# Covering an Arginine-Rich, Aromatic Patch: A Helical Minibinder Against a Bosea DNA Transformation Protein

The target is a DNA transformation protein from an unclassified Bosea species, and the binder is a helical minibinder of 92 residues. Nothing here was made or tested in a laboratory: the structures and the effects on binding are all computed.

Target sequence: MEVAALEDVFAPLGPVQIRRMFGGRGIYADGLMFALEIGGVIYLKTCEANRSAFRESGSEPFRYVSRGAERETSYWRLPDNALDDPDILAGWVTLARQAATTTATVRRRGSLARKLPR
Starting binder sequence: QEEREKQNISLAEAVAIVKAAKYLLENGGSFDEVFSLLLIVLRYLMPDQLDDAKEMYSDMDESEQDAFLENMMDYFMEELKKKAAAKKALSQ

Predicted starting complex, target first:
């Protein structure tokens, strides 16, 4: 997917930043990654509190293999109908940005322990 | 000697480093150690992405880092295979 097309998907919801991710893209708002794009498919960050909504919509997690086992990420496929309706998209993106904020809060506490440079 | 180290690694060395990173991950190496090896290959393959990769990795939690590193290794091996095939075709 072209960067401009990806920006256009999210433009009604506010500015985003897009970074390359080795065959895909990371999509950021307010410095937090809330979505990724791989092979033309958009995946949204989820958290425990909102993941059931994605599952009930028929979405599925992005999966990968590591150390001999298939593993799931917290990123779940954007439901297909969201790209056709900005109101539906806004609802899913709100959940994703809430998940990104929740994760950042946990990392911020951990980052205080990792303050020193590498 | 010094110029070779300063400029770049060879294709064979890049392949060996990706394999070493995979071995290290499978045998208890830290994600930071694995990432450091993969940055050497990244500089060889696409040096303009170094800063972005470092920033992305540093902002990830451990489960995200795990997925990111596996994706890097898979992607790098595929790119290195493409380079190897192109090199062989030119030598034919």
């Amino acid at each position: 997917m072209e960067v401009a097309a990806l920006e256009d998907v999210f433009a009604p919801l506010g500015p985003v930043q897009i970074r390359r991710m080795f065959g895909g893209r990371g999509i950021y708002a307010d410095g937090l990654m809330f979505a990724l794009e791989i092979g033309g498919v958009i995946y949204l960050k989820t958290c425990e509190a909102n993941r059931s909504a994605f599952r009930e919509s028929g979405s599925e997690p992005f999966r990968y293999v590591s150390r001999g086992a298939e593993r799931e990420t917290s990123y779940w496929r954007l439901p297909d109908n969201a790209l056709d309706d900005p109101d539906i998209l806004a609802g899913w993106v709100t959940l994703a940005r809430q998940a990104a904020t929740t994760t950042a809060t946990v990392r911020r506490r951990g980052s205080l322990a990792r303050k020193l440079p590498r | 000697q010094e110029e070779r180290e300063k400029q770049n690694i060879s294709l064979a060395e890049a392949v060996a480093i990706v394999k070493a990173a995979k071995y290290l991950l499978e045998n208890g190496g830290s994600f930071d150690e694995v990432f450091s090896l993969l940055l050497i290959v990244l500089r060889y393959l696409m040096p303009d992405q170094l800063d972005d990769a470092k920033e992305m990795y540093s902002d990830m939690d451990e489960s995200e880092q795990d997925a990111f590193l596996e994706n890097m290794m898979d992607y790098f091996m595929e790119e290195l295979k493409k380079k190897a095939a192109a090199k062989k075709a030119l030598s034919q």

The site posed a mixed chemical problem. On the target, Phe22 offers a greasy aromatic surface, with Met21, Leu32, Met33 and Ile38 nearby. Around this patch lie positive charges, among them Arg19, Arg20, Lys45, Arg67, Arg71 and Arg107, and polar groups such as Tyr64, Ser66 and Ser74. A binder must therefore bury nonpolar surface while giving the charged and polar groups suitable partners. In the starting design, binder helices 3, 4 and 5 supplied most of the contacts. Each mutant below was built on the best design so far and compared with it.

1. The first mutant combined Leu42Ile in binder helix 3 with Met72Tyr in helix 5. Both old side chains lay against target Phe22. If these replacements were made, binding would probably be severely compromised. The model gave no dependable placement of the mutant, so its new contacts cannot be read. One possible reason is that the larger, more polar tyrosine fitted poorly where methionine had been, but the pair was not separated. The starting design was retained.

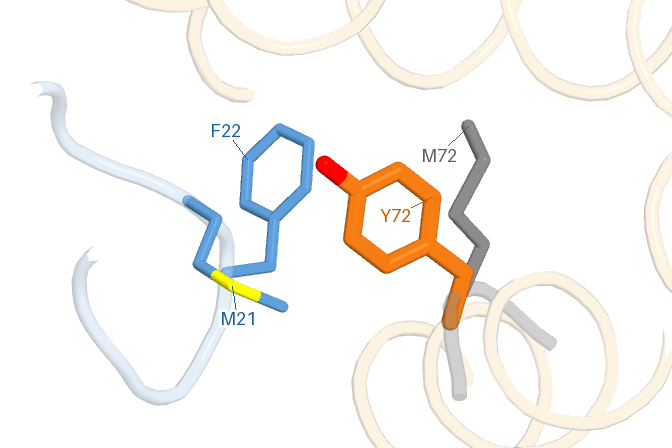
Close-up of Met72Tyr near target residues Met21 and Phe22, with the old side chain in gray, the new one in orange and the target in blue. These views use one predicted model apiece and draw its polar contacts as dashes; the text counts only contacts that most of the models share.

2. The next mutant paired Leu25His in helix 2 with Asn71Arg in helix 5. Leu25 had only grazed target Ser66 and Arg67, while the Asn71 side chain hydrogen-bonded to the backbone of Met21 and Phe22. Binding-wise, the double variant was predicted to be improved. His25 hydrogen-bonded to Ser66 and lay against Arg67. Arg71 kept a hydrogen bond to the backbone of Phe22 and also covered Met21, Phe22 and Ile38. The longer arginine side chain probably helped by reaching more of the surface, though the histidine may have contributed. Both replacements were carried forward.

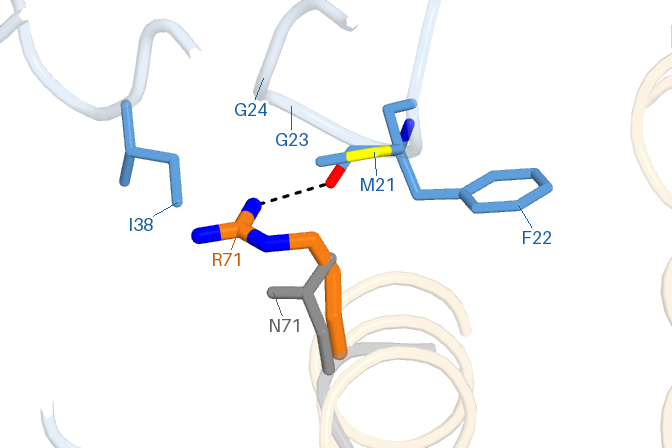
Close-up of Asn71Arg with target residues Met21, Phe22, Gly23, Gly24 and Ile38.

3. This mutant carried Glu70Thr and Tyr75Val, both in helix 5. Glu70 contacted target Tyr64 and Ser66, with a hydrogen bond to Ser66; Tyr75 of the binder lay on Phe22 and Gly23. In the model, recognition of the target was far poorer. Thr70 kept only the Tyr64 contact, and Val75 only the Phe22 contact. The binder's His25 also lost its hydrogen bond to Ser66. Valine is smaller than tyrosine and lacks its aromatic ring, a likely handicap beside Phe22, but the threonine could share the blame. Neither replacement was kept.

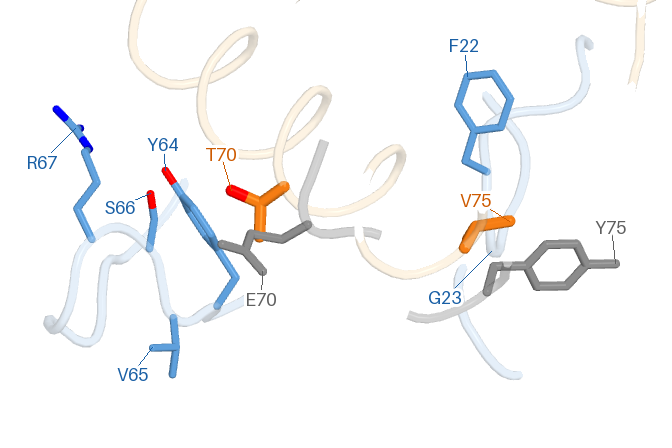
Close-up of Glu70Thr and Tyr75Val with target residues Phe22, Gly23, Tyr64, Val65, Ser66 and Arg67.

4. Here His25Leu restored the original residue in helix 2, and Asp66Glu lengthened an acid in helix 5. His25 touched Ser66 and Arg67; Asp66 hydrogen-bonded to Tyr64 and Ser66 and formed salt bridges with target Arg67 and Arg71. The variant was predicted to behave as a binder equivalent to the best design so far. Leu25 still lay against Arg67, and Glu66 preserved the hydrogen bonds and both salt bridges. Aspartate and glutamate carry the same charge, which probably explains the tolerance at position 66. The best design so far was unchanged.

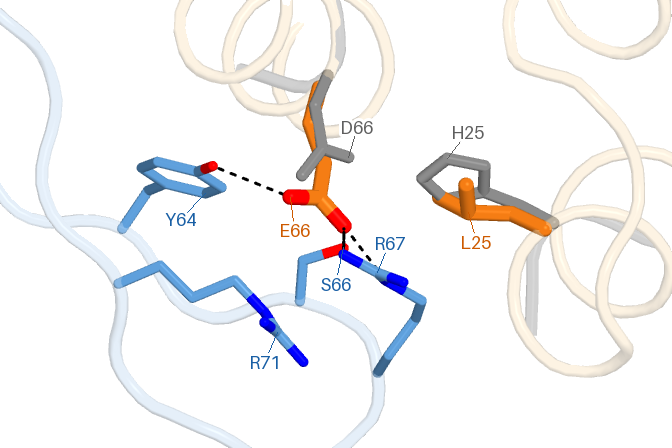
Close-up of Asp66Glu and His25Leu with target residues Tyr64, Ser66, Arg67 and Arg71.

5. Asp66Glu returned, now with Met72Val. Asp66 held Tyr64, Ser66 and the two arginines as before, and Met72 covered Phe22. If both replacements were made, binding would probably be greatly compromised. Glu66 kept its hydrogen bonds and the salt bridge with target Arg71, but not the one with Arg67; Val72 still touched Phe22. Since Asp66Glu had been tolerated in the previous mutant, suspicion falls on valine, whose shorter side chain probably covers Phe22 less well. The mutant was set aside.

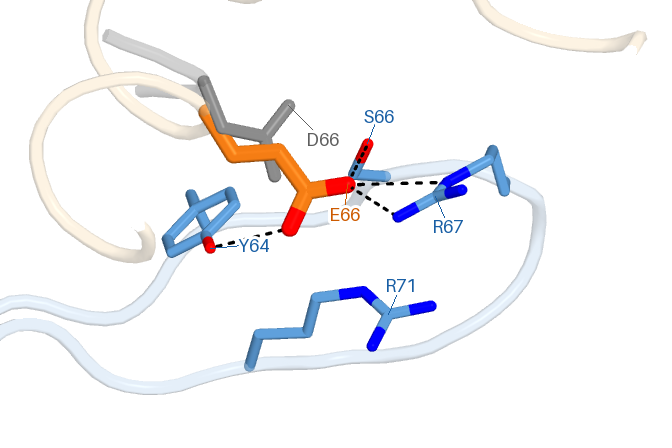
Close-up of Asp66Glu with target residues Tyr64, Ser66, Arg67 and Arg71.

6. Phe31Trp enlarged a helix 3 residue that only brushed target Arg67, and Ala53Val enlarged a small helix 4 residue resting on Phe22. Binding-wise, this variant was predicted to be badly impaired. Trp31 and Val53 kept their predecessors' contacts, but others disappeared: His25 with Arg67, Leu42 with Phe22, and binder Arg71 with the Phe22 backbone. Added bulk may have disturbed the fit, although the model does not show which replacement was responsible. Neither was kept.

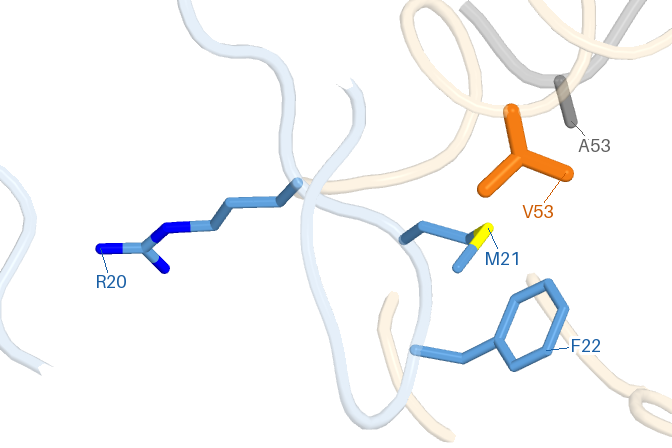
Close-up of Ala53Val with target residues Arg20, Met21 and Phe22.

7. Asp48Ser in helix 4 removed an acid that formed a salt bridge with target Arg20. Arg71Val in helix 5 replaced the arginine lying over Met21, Phe22 and Ile38. Recognition of the target was predicted to be much poorer. Neither new side chain made a lasting contact with the target. Loss of the negative charge beside Arg20 and loss of the long arginine are both plausible causes, and they cannot be separated here. The best design so far stood.

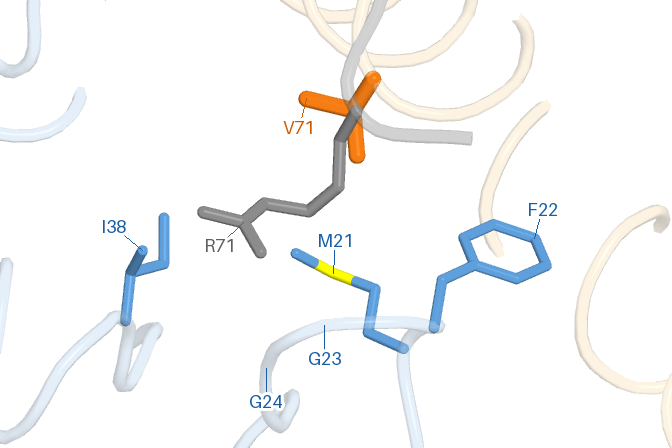
Close-up of Arg71Val with target residues Met21, Phe22, Gly23, Gly24 and Ile38.

8. His25Leu was combined with Arg71Gln. The histidine contacted Ser66 and Arg67, and the arginine again covered Met21, Phe22 and Ile38 while bonding to the Phe22 backbone. The variant behaved as a compromised binder in the prediction. Leu25 and Gln71 made only glancing contacts. Because His25Leu had been tolerated alongside Asp66Glu, the shorter glutamine is the likelier cause. Both replacements were dropped.

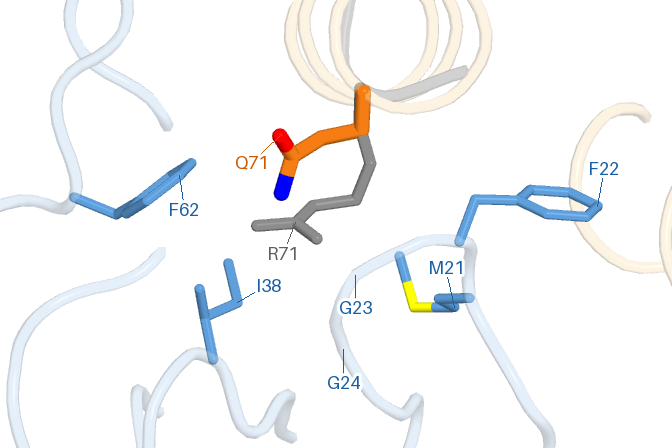
Close-up of Arg71Gln with target residues Met21, Phe22, Gly23, Gly24, Ile38 and Phe62.

9. Asp59Gln lay near the end of helix 4, where the Asp59 backbone hydrogen-bonded to target Arg107. Glu64Asp lay in helix 5, where Glu64 formed a salt bridge with Lys45 and touched target Tyr75. If these replacements were made, binding would probably be improved. The Gln59 side chain hydrogen-bonded to the backbone of Gly31 and Met33 and rested on Leu32. Asp64 kept the Lys45 salt bridge and added hydrogen bonds to Ser74. These new polar contacts probably helped, but the two replacements' shares are unknown. Both were carried forward.

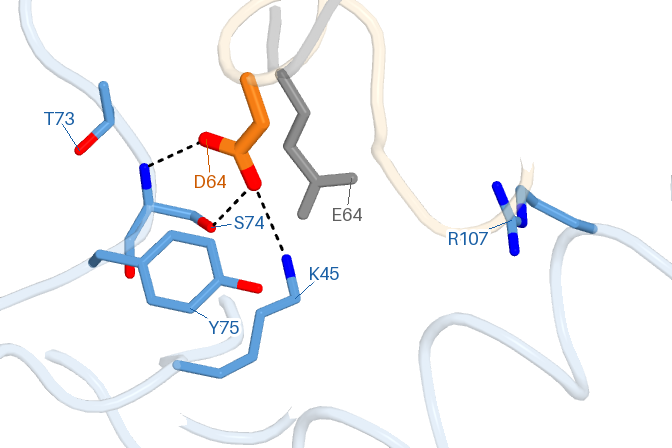
Close-up of Glu64Asp with target residues Lys45, Thr73, Ser74, Tyr75 and Arg107.

10. Leu42Thr altered a helix 3 contact with Phe22, while Ser58Ala altered a helix 4 residue whose backbone hydrogen-bonded to Arg107. Binding-wise, the variant was predicted to be essentially unchanged. Thr42 only skimmed Phe22, but Ala58 kept the backbone hydrogen bond. That bond does not depend on the serine side chain, which probably explains why alanine sufficed. The best design so far remained in place.

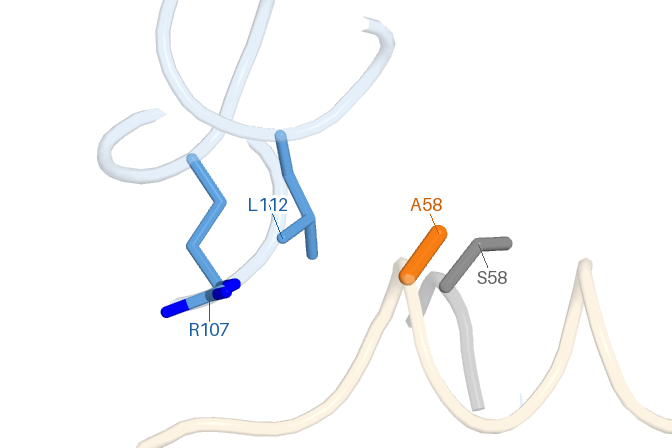
Close-up of Ser58Ala with target residues Arg107 and Leu112.

11. Ser58Ala appeared again, with Gln49Glu in helix 4. Gln49 lay against target Arg20, and Ser58 used its backbone to reach Arg107. Recognition of the target was predicted to stay about the same. Glu49 formed a salt bridge with Arg20, but Asp48 lost its own, and Met56 no longer touched Arg19. One acid probably replaced another as the partner of Arg20, leaving little net gain. Neither replacement was adopted.

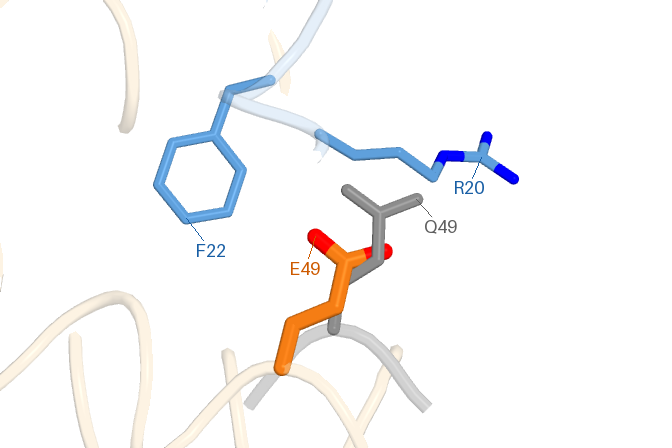
Close-up of Gln49Glu with target residues Arg20 and Phe22.

12. Gln49Glu was next joined by Leu11Val in helix 2. Gln49 lay on Arg20, whereas Leu11 had no lasting contact with the target. The variant was predicted to behave as a binder equivalent to the best design so far. Glu49 again gained a salt bridge with Arg20 as Asp48 lost one, and Val11 remained away from the interface. The exchange of acidic partners again offers a likely explanation. The mutant brought no reason to change the design.

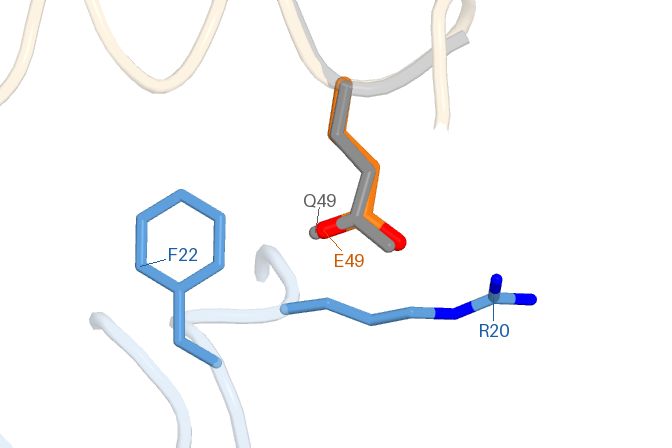
Close-up of Gln49Glu with target residues Arg20 and Phe22.

13. Two helix 5 residues were enlarged: Ala67Met, from an alanine touching Tyr64, and Met72Trp, from the methionine on Phe22. If both replacements were made, binding would probably be compromised. Met67 reached Phe62, Tyr64 and Thr73, and Trp72 still covered Phe22. However, Asp48 and Gln49 lost their contacts with Arg20, and Met56 its contact with Arg19. The added bulk may have cost more in fit than it gained in contact, but neither replacement was isolated. Both were left out.

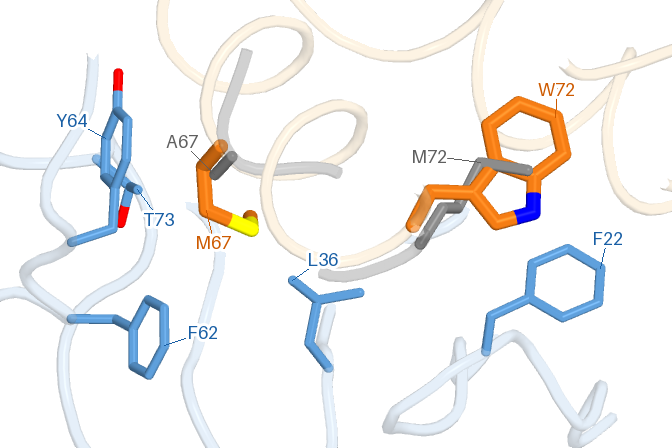
Close-up of Ala67Met and Met72Trp with target residues Phe22, Leu36, Phe62, Tyr64 and Thr73.

14. Asp48Asn neutralized the acid paired with Arg20, and Gln59Ile replaced the glutamine bonded to the backbone of Gly31 and Met33. Binding-wise, the variant was predicted to be heavily impaired. Asn48 barely met Arg20, and Ile59 made only slight contact with Met33 and Arg107. Asparagine lacks the charge for a salt bridge and isoleucine cannot hydrogen-bond through its side chain, so either change may have contributed. The best design so far was retained.

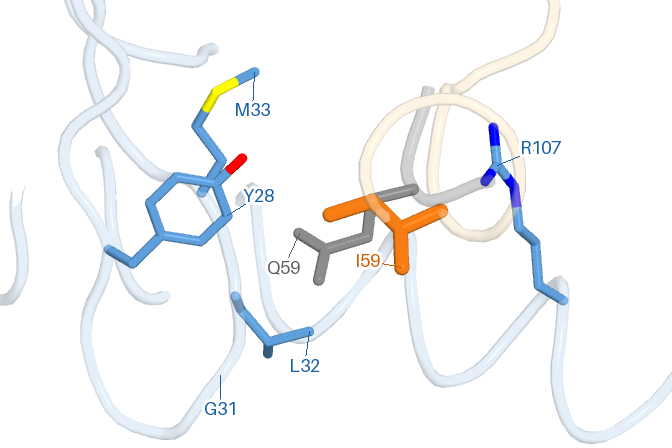
Close-up of Gln59Ile with target residues Tyr28, Gly31, Leu32, Met33 and Arg107.

15. Gln59Asn shortened the same helix 4 side chain, and Asp66Glu lengthened the helix 5 acid bonded to Tyr64, Ser66 and Arg67. Recognition of the target was predicted to be about as good as before. Asn59 lost the Gly31 and Met33 hydrogen bonds and only grazed Thr103, Ala104 and Arg107. Glu66 kept its predecessor's contacts and added a salt bridge with target Arg71. That extra charge pairing may have offset the loss at position 59. Neither replacement was carried forward.

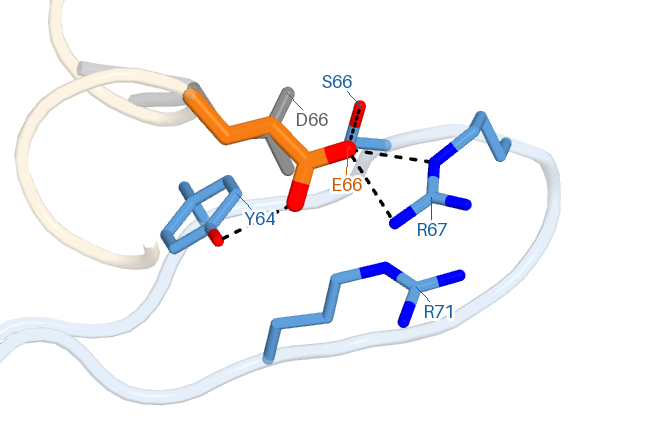
Close-up of Asp66Glu with target residues Tyr64, Ser66, Arg67 and Arg71.

16. Asp64Val removed the acid serving Lys45 and Ser74, while Glu70Asp shortened the acid contacting Tyr64 and Ser66. The variant behaved as a severely compromised binder in the prediction. Val64 touched Thr73 and Tyr75 but lost the salt bridge and hydrogen bonds. Asp70 kept its hydrogen bond to Ser66 without covering Tyr64. Uncharged valine cannot pair with Lys45, a likely part of the problem, though Glu70Asp may also have mattered. Both were rejected.

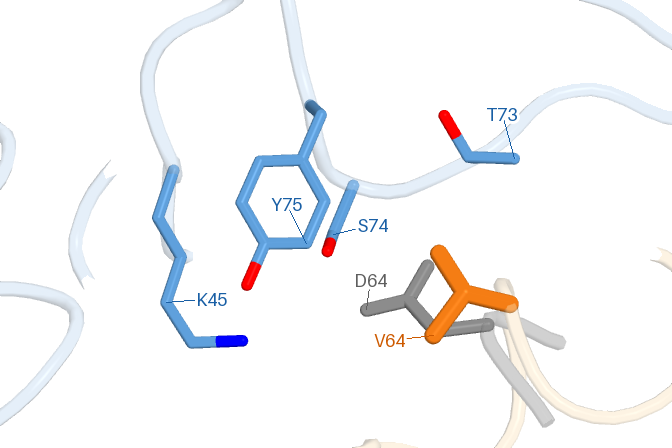
Close-up of Asp64Val with target residues Lys45, Thr73, Ser74 and Tyr75.

17. Gln59Tyr introduced an aromatic ring near Leu32 and the Gly31 and Met33 backbone, which Gln59 had contacted. Glu70Pro replaced the helix 5 acid at Tyr64 and Ser66. If these replacements were made, binding would probably be compromised. Tyr59 covered Tyr28, Leu32 and Met33 and kept a hydrogen bond to the Gly31 backbone. Pro70 still touched Tyr64 and Ser66 but lost the Ser66 hydrogen bond. Proline commonly disrupts helices, so it is a plausible culprit, though not a proven one. The mutant was not adopted.

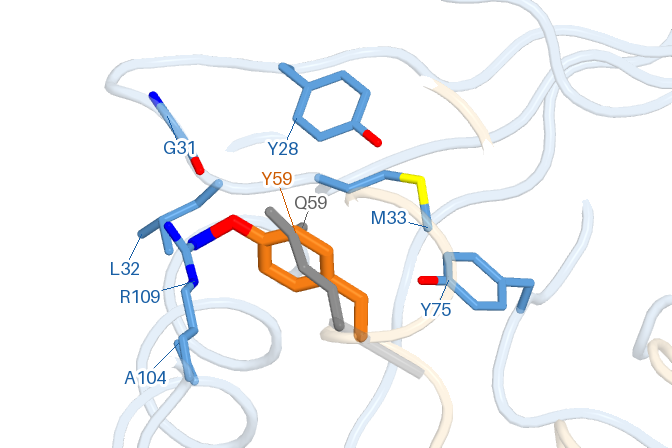
Close-up of Gln59Tyr with target residues Tyr28, Gly31, Leu32, Met33, Tyr75, Ala104 and Arg109.

18. Asp66Glu was paired with Glu70Met, again at the helix 5 positions facing Tyr64 and Ser66. Asp66 also formed a salt bridge with Arg67. Binding-wise, the variant was predicted to be nearly unchanged. Met70 only grazed Tyr64 and Val65, losing the Ser66 hydrogen bond. Glu66, however, still bonded to Tyr64 and Ser66 and now paired with target Arg71. Its retained polar contacts may have cushioned the loss at position 70. The best design so far did not change.

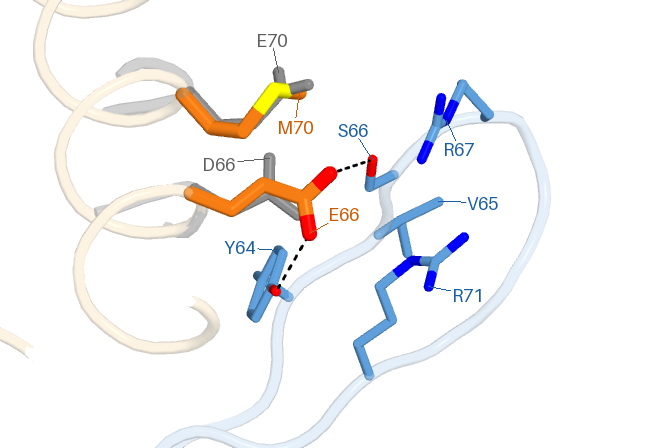
Close-up of Asp66Glu and Glu70Met with target residues Tyr64, Val65, Ser66, Arg67 and Arg71.

19. Met56Phe replaced a helix 4 side chain lying across Arg19, Met21, Tyr28 and Met33, and Ser58Tyr enlarged the residue whose backbone met Arg107. Recognition of the target was predicted to be poorer. Phe56 kept the old contacts and added Arg20 and Gly26, while Tyr58 reached Leu116 and Pro117. These contacts do not explain the decline; greater bulk may have harmed the fit. Neither replacement was kept.

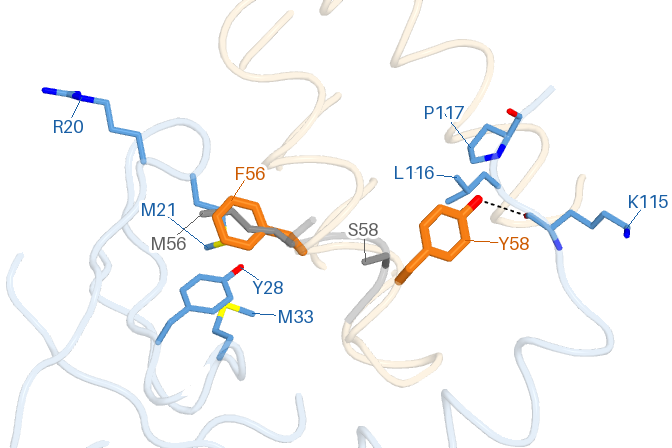
Close-up of Met56Phe and Ser58Tyr with target residues Arg20, Met21, Tyr28, Met33, Lys115, Leu116 and Pro117.

The best design overall was therefore the mutant that added Asp59Gln and Glu64Asp to the earlier Leu25His and Asn71Arg. It was predicted to bind far better than the starting design.

Final binder sequence: QEEREKQNISLAEAVAIVKAAKYLHENGGSFDEVFSLLLIVLRYLMPDQLDDAKEMYSQMDESDQDAFLERMMDYFMEELKKKAAAKKALSQ

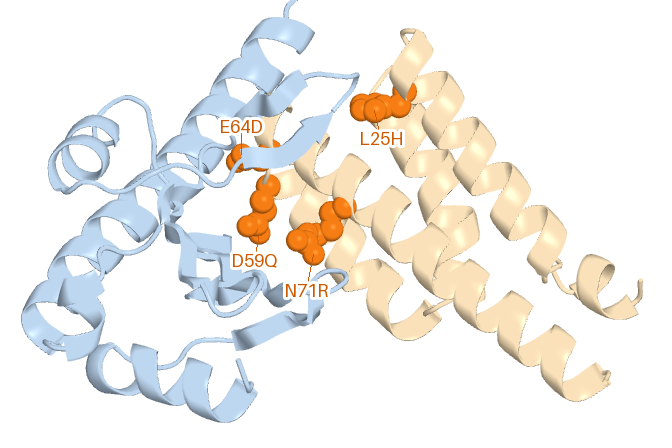
The whole final complex, with the target in pale blue, the binder in pale orange and the side chains that differ from the start as orange spheres.

**What this target wants from a binder**

The predictions favor a nonpolar helix 5 surface over target Phe22, bordered by side chains that answer the surrounding charges. At binder position 72, methionine is the safest choice: tyrosine, valine and tryptophan all appeared in weaker predicted mutants, though always with a partner. Tyr75 also seems worth keeping, on the less certain evidence of one paired replacement. Position 71 favors a long arginine; valine and glutamine both accompanied predicted losses.

Acids suit the positive rim. Asp48 is best kept opposite Arg20, since serine and asparagine both appeared in much weaker predicted mutants, again with partners. An acid at position 64 can serve Lys45, and aspartate can also reach Ser74. Position 66 accepts either aspartate or glutamate.

Other positions allow more freedom. Gln59 came in with a predicted gain, yet asparagine was tolerated beside Asp66Glu; isoleucine and tyrosine fared worse in their pairs. Position 49 accepted glutamate, position 58 accepted alanine, and position 42 accepted threonine beside Ser58Ala. Position 70 gave mixed results: methionine was tolerated beside Asp66Glu, while threonine, aspartate and proline appeared in weaker pairs.

The main things to avoid are uncharged replacements for the acids facing Arg20 and Lys45, shorter side chains at position 71, and added bulk at tightly packed positions such as 53, 56 and 67 without testing each change alone. More contacts did not guarantee a better prediction.